The target was a DUF1919 domain-containing protein from Eubacteriales.

Target sequence: MTIKEAVIEVCHKIFLPPYEKKMRRRLENHDFTFLASNCTAGIIYHRLGMKFLSPTINMFIWQDDFLKFVLDLPHYLGCELQFIETEEPYPVAMLDDIKLYFNHYKTAEEAREKWEERKKRMHMDNLYILMCDRDGITEDDMRKLEQVDCKNKVVLTAKPHPDIDFAFQLPEYANEDYVGYYLGKNAITDKTVVEKHFDFVKWLNGASPKDCHL

Starting nanobody, numbered sequentially along the chain: EVQLVESGGGLVQPGGSLRLSCAASGFSDFDRAIIGWVRRAPGKGEELVARIILPPERTSYADSVKGRFTISADISKNTAYLQMNSLRVEDTAVYYCARTKLGDFDPPEDVIYWGQGTLVTVSS

Backbone model:
Amino acid sequence: MTIKEAVIEVCHKIFLPPYEKKMRRRLENHDFTFLASNCTAGIIYHRLGMKFLSPTINMFIWQDDFLKFVLDLPHYLGCELQFIETEEPYPVAMLDDIKLYFNHYKTAEEAREKWEERKKRMHMDNLYILMCDRDGITEDDMRKLEQVDCKNKVVLTAKPHPDIDFAFQLPEYANEDYVGYYLGKNAITDKTVVEKHFDFVKWLNGASPKDCHL
Amino acid sequence: EVQLVESGGGLVQPGGSLRLSCAASGFSDFDRAIIGWVRRAPGKGEELVARIILPPERTSYADSVKGRFTISADISKNTAYLQMNSLRVEDTAVYYCARTKLGDFDPPEDVIYWGQGTLVTVSS
Repeated sequence: MTIKEAVIEVCHKIFLPPYEKKMRRRLENHDFTFLASNCTAGIIYHRLGMKFLSPTINMFIWQDDFLKFVLDLPHYLGCELQFIETEEPYPVAMLDDIKLYFNHYKTAEEAREKWEERKKRMHMDNLYILMCDRDGITEDDMRKLEQVDCKNKVVLTAKPHPDIDFAFQLPEYANEDYVGYYLGKNAITDKTVVEKHFDFVKWLNGASPKDCHL
Repeated sequence: EVQLVESGGGLVQPGGSLRLSCAASGFSDFDRAIIGWVRRAPGKGEELVARIILPPERTSYADSVKGRFTISADISKNTAYLQMNSLRVEDTAVYYCARTKLGDFDPPEDVIYWGQGTLVTVSS
């Protein structure tokens, strides 16, 4: 860790506590499983001071594979991770026909251990699902999420989708065909772009995405 | 083993055009690749000129080439392209195809594979 990184970390410890304290005070739902296609779930669990109750932590899955995953959770959660050799400097696994990128893990052994451990912590009757409009996801694809037995869902989008009740537009990307780097952090506050606009606590407490604007 | 082979460099007059190709082999997942073009001019550092992330296709460009250069890819051929139009003398450089590691978003700039380079000379 560099001196610059250490200073940034100290600044975040000063400016984050009121935000995180308010989030934790507002949260009414403490046994949710947050399935996200990227690091969003891990960030939010961390903000809330919670143990990870979800296997989709510190990794990413392309949106088309993530949609397959959530549309048939019992199947995929029953599959074994098959680590494959790739050009990536981090572990990559097949889970049946979908690909999991363990980009924040050093070894396949670590990735498998955390995946299996966190699967055991899941609350299958209290699922919250977040994905976005990248990787060729269409409105028809988004509507498939209506089939999923979950407590709440959201699709982060660049363009408005007025006919999809769980679409949530991120204004930074309104001139784009799909969302960009919505987990980019503010250097002073440590808040991500998505946290600037989307009230995760309200959503985790059961509000529809349209009511979660900040 | 991953290999990136550039082609299409050469001598061209100012205002002319060239199309560079980067043929990739040994990739397990080219349809999810992040391919960039980096140039190095004499006495200058490296400049990331253009980048393409697949799929869906997302491109970005250095300000110095925006509007003149277009990056694209043909997944079926495992090939990325850089169309260079309205070339200027300052575009003279060795152009390298580069593969960065995959990430969820605009990924780290860590190049994990380099091509051998192709020389582009713009001179009247």

Every structure and binding effect described here was predicted by computation, not measured.

## Round 1: Lys101, Gly103 and Ile112

Three mutations were made in the binder's CDR3: Lys101 to Ala, Gly103 to Ala and Ile112 to His. Lys101 had rested against target Pro89, while Gly103 had grazed target Phe60 and Tyr90, and Ile112 target Glu87. The modelled interaction got much stronger, and this variant became the current lead.

The binder shifted its pose. Ala101 made a backbone hydrogen bond to target Trp62 and packed against target Glu88 and Tyr101. Ala103 met target Phe60, Trp62 and Asp135, with a backbone hydrogen bond to target Arg134, and His112 took over the Pro89 contact. Binder Arg32 gained a salt bridge to target Asp65, although binder Leu102 lost its contacts with target Trp62 and Glu88. Small methyl side chains may have let CDR3 settle closely on the aromatic patch, but no mutation was tested separately.

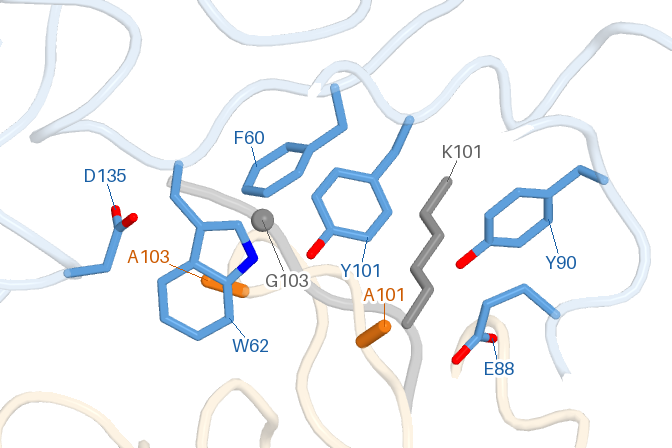
Lys101 to Ala and Gly103 to Ala near target Phe60, Trp62 and Tyr101 (blue), with old side chains (gray) overlaid on the new pose and new ones in orange. The close-ups each come from a single predicted structure, whose polar contacts are dashed; a bond that most other predictions lack is treated as absent in the text.

## Round 2: Ser28, Arg32 and Arg58

This round changed Ser28 to Thr, Arg32 to Lys and Arg58 to Ala. Ser28 had hydrogen-bonded to target Glu87, and Arg32 had lain against target Trp62 while pairing with Asp64 and Asp65. Arg58 had bonded to the target backbone at Asp133 and Arg134 and touched Gly136 and Tyr178. Predicted affinity was much lower than the current lead's. The variant could not be placed reliably, perhaps because neither Lys nor Ala reproduces arginine's broad hydrogen-bonding group.

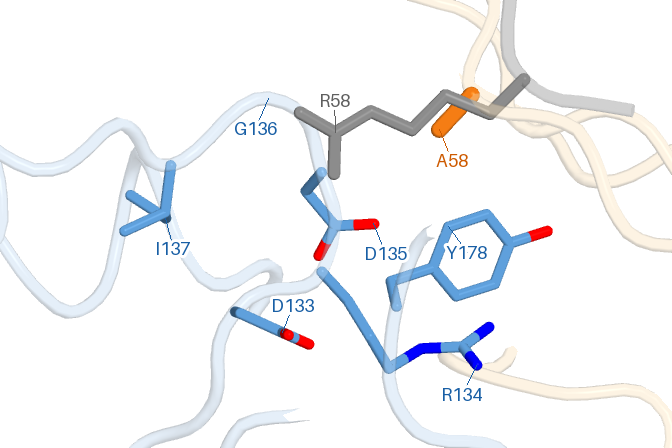
Arg58 to Ala beside target Asp133, Arg134, Gly136 and Tyr178.

## Round 3: Ala33, Pro55 and Arg58

Ala33 to Ser and Pro55 to Gln altered residues at the edge of target Trp62, and Arg58 to Ser altered the contact with the target's Asp133 to Gly136 loop. The combination was predicted to weaken binding greatly. No dependable pose emerged. Arg58 had the most substantial contacts to lose, making it a plausible but unproven cause.

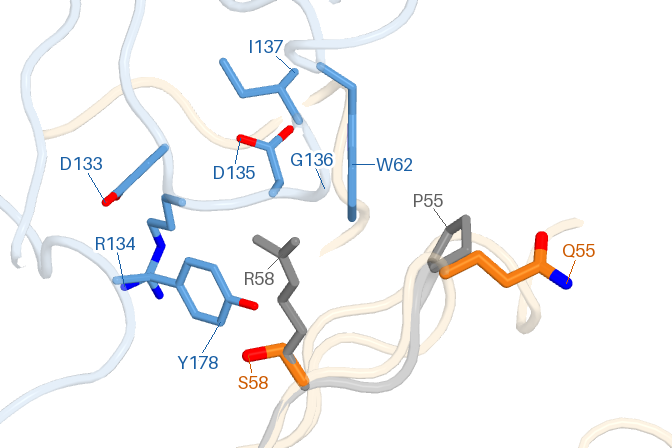
Arg58 to Ser and Pro55 to Gln, overlaid on the lead's pose near target Trp62, Asp135 and Tyr178.

## Round 4: Gly26, Ala33 and Phe105

The mutations were Gly26 to Glu, Ala33 to Val and Phe105 to Tyr. Gly26 had skimmed target Glu87 and Ala33 target Trp62, while Phe105 had leaned on target Tyr181 and made a backbone hydrogen bond to Arg134. By the model, the variant was far less likely to bind. Its position was uncertain, so charge repulsion from Glu87 and crowding by the larger side chains remained only possibilities.

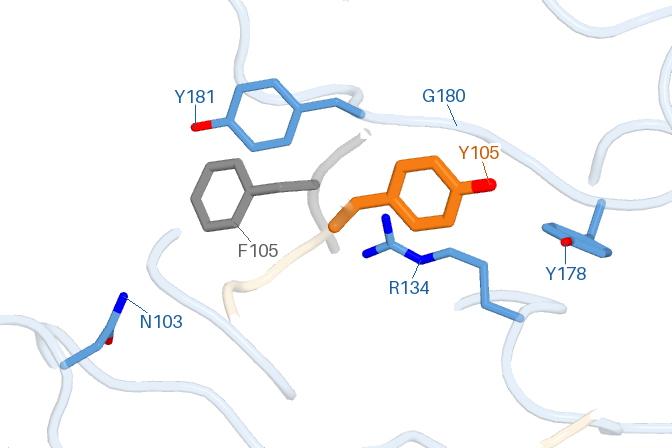
Phe105 to Tyr near target Arg134, Tyr178 and Tyr181.

## Round 5: Phe27, Ala103 and Asp104

Phe27 to Lys was combined with Ala103 to Phe and Asp104 to Leu. Phe27 had brushed target Glu87, Ala103 had sat against target Phe60 and Trp62, and Asp104 had hydrogen-bonded to target Asn38 and touched Phe60. This binder was predicted to bind much more weakly, with no trustworthy structure of the complex. Phe may have been too large for position 103, and Leu could not supply Asp104's polar contact.

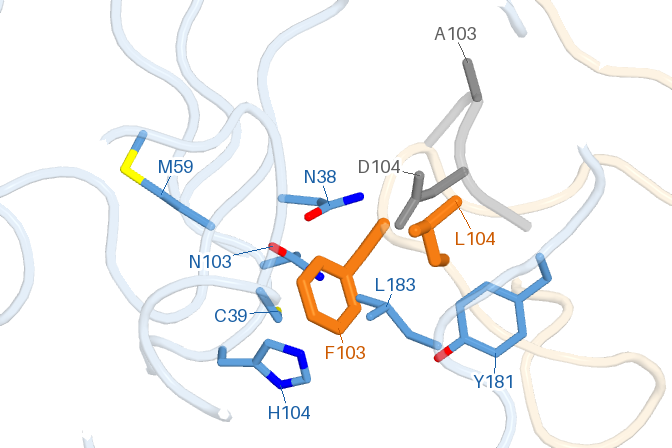
Ala103 to Phe and Asp104 to Leu, overlaid on the lead's pose near target Asn38, Asn103 and Tyr181.

## Round 6: Phe27, Arg58 and Asp106

Next came Phe27 to Ser, Arg58 to Phe and Asp106 to Glu. Phe27 had lain near target Glu87, Arg58 had bonded to the target backbone, and Asp106 had formed a salt bridge with target Arg134. The modelled interaction got much weaker, and the pose was unresolved. A phenyl ring cannot replace arginine's hydrogen bonds, though the other mutations may also have mattered.

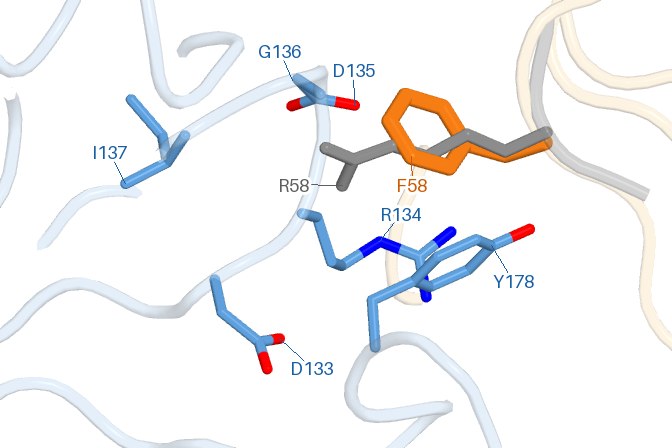
Arg58 to Phe beside target Asp133, Arg134 and Tyr178.

## Round 7: Ala33, Pro56 and Val111

The binder received Ala33 to Ser, Pro56 to Gly and Val111 to Phe. Ala33 had just reached target Trp62, Pro56 had pressed against target Asp135 and Gly136, and Val111 had had no lasting target contact. Predicted affinity was higher, and all three mutations entered the current lead.

Ser33 still only grazed Trp62, Gly56 made lighter contact than Pro had, and Phe111 found no steady partner. Binder Pro55 now lay against Trp62, and binder Asp106 replaced Phe105 against target Tyr181. Glycine may have let CDR2 relax, but the contacts did not clearly explain the gain.

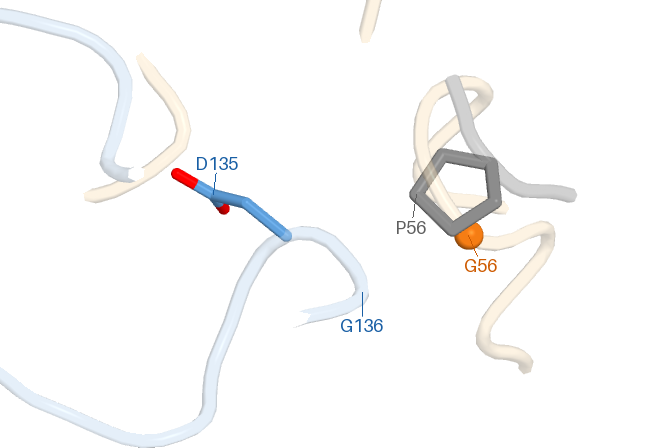
Pro56 to Gly beside target Asp135 and Gly136.

## Round 8: Arg32, Gly56 and His112

This variant carried Arg32 to Met, Gly56 to Leu and His112 to Met. Arg32 had engaged target Trp62, Asp64 and Asp65, Gly56 had skirted target Asp135 and Gly136, and His112 had rested on target Pro89. The mutations were predicted to weaken binding sharply. No reliable pose was found, but uncharged Met could not have kept Arg32's salt bridges, a likely part of the cost.

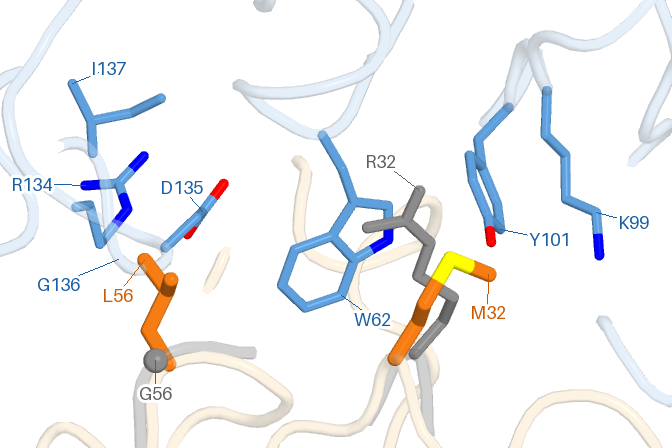
Arg32 to Met and Gly56 to Leu, overlaid on the lead's pose near target Trp62, Asp135 and Gly136.

## Round 9: Arg32, Arg58 and Tyr113

Arg32 to Lys and Arg58 to Lys accompanied Tyr113 to Asp. Arg32 had paired with target Asp64 and Asp65, Arg58 had touched target Tyr178 and bonded to the backbone of Ile137, and Tyr113 had lain against target Glu87 and bonded to its backbone. The model rated binding far less likely and gave no settled placement. Positive charge alone may not have sufficed at positions 32 and 58, or Asp113 may have repelled Glu87.

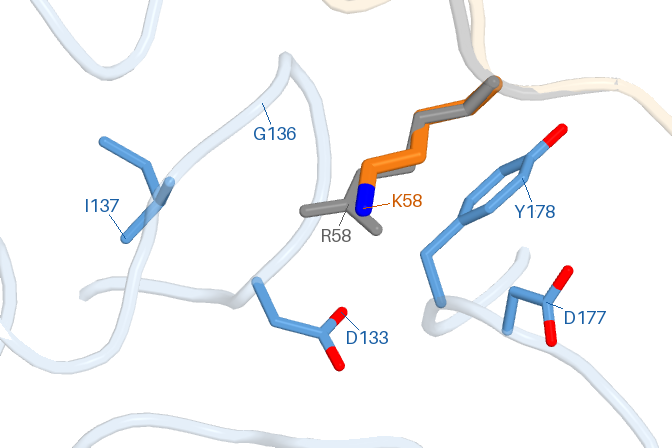
Arg58 to Lys, overlaid on the lead's pose near target Ile137 and Tyr178.

## Round 10: Pro55

The single mutation Pro55 to Gln changed a CDR2 residue that had packed against target Trp62. The variant was predicted to bind more tightly and became the current lead. Gln55 exchanged that packing for a hydrogen bond to target Asp64, suggesting that a longer polar side chain suited this acidic spot. With Ser33 and Gln55 both accepted, Arg58 to Ser looked more suspect in round 3, although the background had changed.

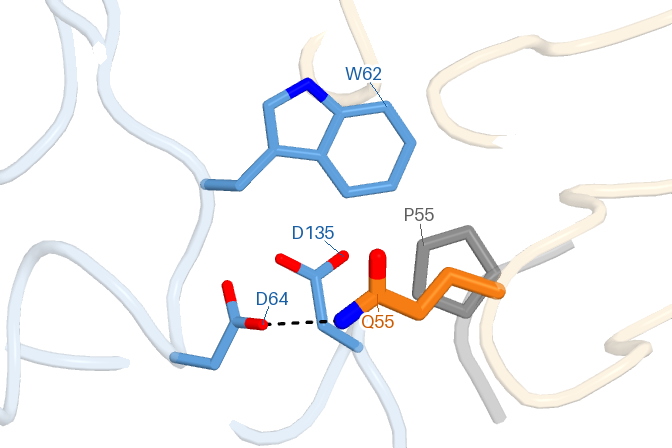
Pro55 to Gln near target Trp62, Asp64 and Asp135.

## Round 11: Ser28, Glu57 and Arg58

The mutations were Ser28 to Thr, Glu57 to Gly and Arg58 to Ser. Ser28 had hydrogen-bonded to target Glu87, Glu57 had lacked a steady target partner, and Arg58 had lain along target Gly136 and Tyr178. Predicted affinity was lower. Thr28 kept the bonds to Glu87 and Gly57 remained unengaged, while Ser58 touched Tyr178 but no longer Gly136. Shorter reach at position 58, or a looser loop with adjacent glycines, could have been responsible.

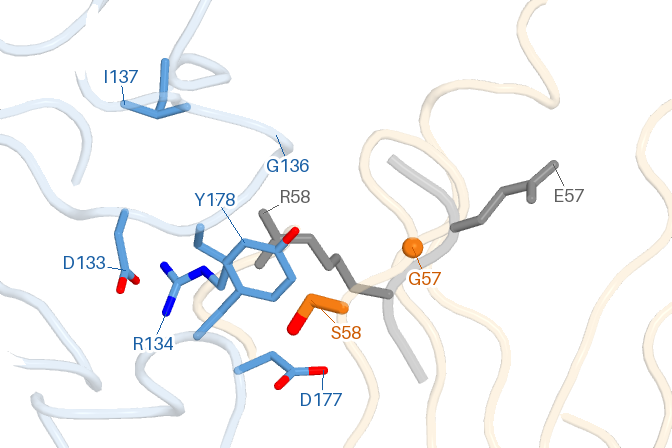
Arg58 to Ser and Glu57 to Gly near target Gly136, Ile137 and Tyr178.

## Round 12: Arg51

Arg51 to Met changed a CDR2 residue that had made only glancing contact with target Tyr178. The modelled interaction got much weaker, and the binder had no dependable pose. So slight a contact did not explain the loss; Arg51 may instead have supported the shape of the binder's own loops.

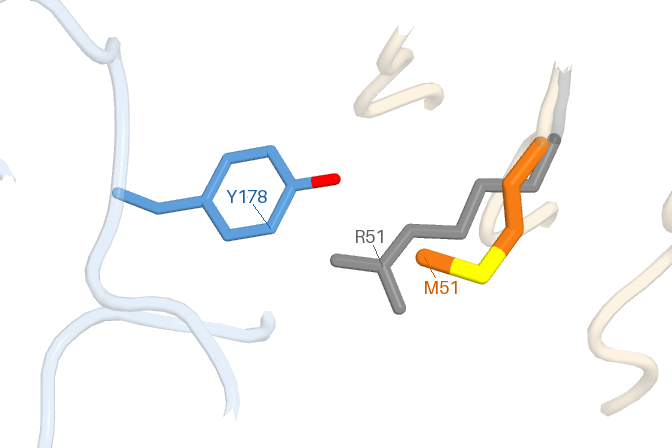
Arg51 to Met, overlaid on the lead's pose near target Tyr178.

## Round 13: Arg32, Ser33 and Arg99

This round joined Arg32 to Tyr, Ser33 to Trp and Arg99 to Asn. Arg32 had formed salt bridges with target Asp64 and Asp65, Ser33 had grazed target Trp62, and Arg99 had paired with target Glu88. The variant was predicted to bind far more weakly and could not be positioned with confidence. Removing positive charges opposite target acids probably hurt, and two bulky rings may have crowded Trp62.

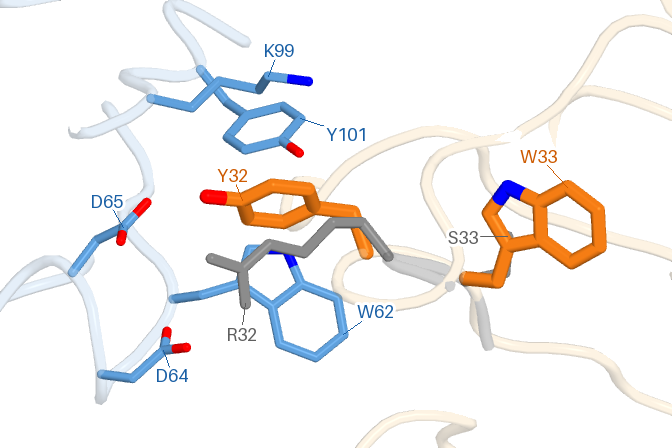
Arg32 to Tyr and Ser33 to Trp, overlaid on the lead's pose near target Trp62, Asp64 and Asp65.

## Round 14: Asp29, Arg51 and Ile53

Asp29 to Trp was made together with Arg51 to Met and Ile53 to Gln. Asp29 had formed a salt bridge with target Lys99, Arg51 had brushed target Tyr178, and Ile53 had nestled among target Trp62, Arg134 and Tyr178. Predicted affinity was much lower.

Trp29 and Met51 held no steady target contacts, and Gln53 kept only Trp62. The hydrogen bonds from binder Ser28 to target Glu87 and from binder Gln55 to target Asp64 also disappeared. Because Met51 had been costly alone, the share of the other mutations was unclear.

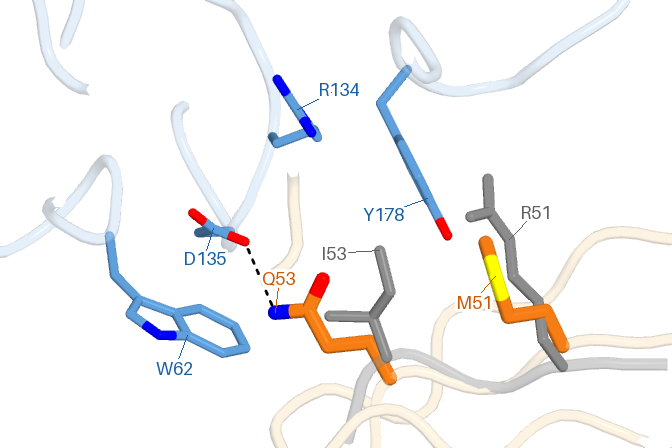
Ile53 to Gln and Arg51 to Met near target Trp62, Arg134 and Tyr178.

## Round 15: Asp104

Asp104 to Leu was now tested alone. In the current lead, Asp104 had hydrogen-bonded to target Asn38, formed a salt bridge with target Arg134 and touched target Phe60 and Tyr181. The mutation was predicted to weaken binding greatly.

Leu104 only skimmed Arg134 and Tyr181. Binder Asp106 also lost its contact with Tyr181, although binder Gln55 gained one with target Asp135. Since Leu has a similar branched shape, this site most likely needed the carboxylate's charge and hydrogen bonding.

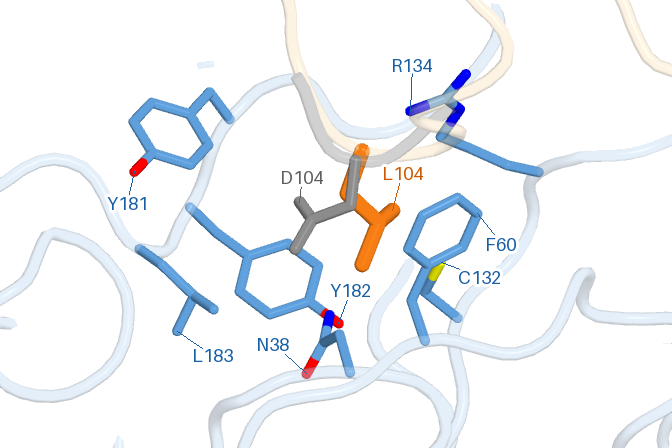
Asp104 to Leu among target Asn38, Phe60, Arg134 and Tyr181.

## Round 16: Ser33, Arg99 and Leu102

The mutations were Ser33 to Val, Arg99 to Asn and Leu102 to Val. Ser33 had bordered target Trp62, Arg99 had paired with target Glu88, and Leu102 had sat among target Phe60, Tyr90, Tyr101 and Asn103. By the model, this variant was much less likely to bind, and its pose was uncertain. Asn could not keep the salt bridge, and the shorter Val102 may have underfilled the aromatic site.

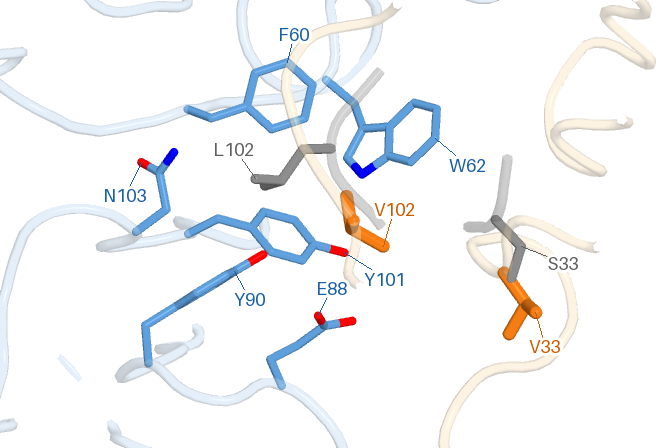
Leu102 to Val and Ser33 to Val near target Phe60, Trp62, Tyr90 and Tyr101.

## The resulting design and its lessons

The best design was the lead from round 10, predicted to bind much more tightly than the starting nanobody. It carried Ala33 to Ser, Pro55 to Gln, Pro56 to Gly, Lys101 to Ala, Gly103 to Ala, Val111 to Phe and Ile112 to His.

Final sequence: EVQLVESGGGLVQPGGSLRLSCAASGFSDFDRSIIGWVRRAPGKGEELVARIILQGERTSYADSVKGRFTISADISKNTAYLQMNSLRVEDTAVYYCARTALADFDPPEDFHYWGQGTLVTVSS

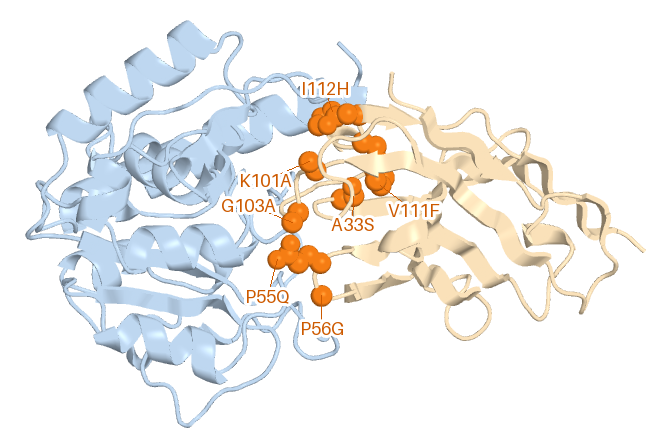
The whole final complex, with the target pale blue, the binder pale orange and side chains that differ from the start as orange spheres.

The predictions favored a compact, nonpolar CDR3 segment against target Phe60, Trp62, Tyr90 and Tyr101, with Ala at binder positions 101 and 103 flanking Leu102. Binder Ile53 added packing against Trp62, and His112 against target Pro89 and Tyr90. Single mutations gave the clearest evidence, supporting Asp at binder position 104 opposite target Asn38 and Arg134, Gln at 55 opposite target Asp64, and Arg at 51 despite its slight contact.

Around that core, the predictions favored complementary charges and hydrogen bonds: binder Arg32 with target Asp64 and Asp65, Arg99 with target Glu88, Asp29 with target Lys99, and Ser28 and Tyr113 with target Glu87. They also favored a long Arg58 beside target Gly136 and Tyr178. These preferences were less certain because they came from combined mutations. By the model, the changes to avoid were making binder position 104 hydrophobic, replacing the binder's interface arginines even with Lys, and, more tentatively, putting bulky side chains at 33 or 103.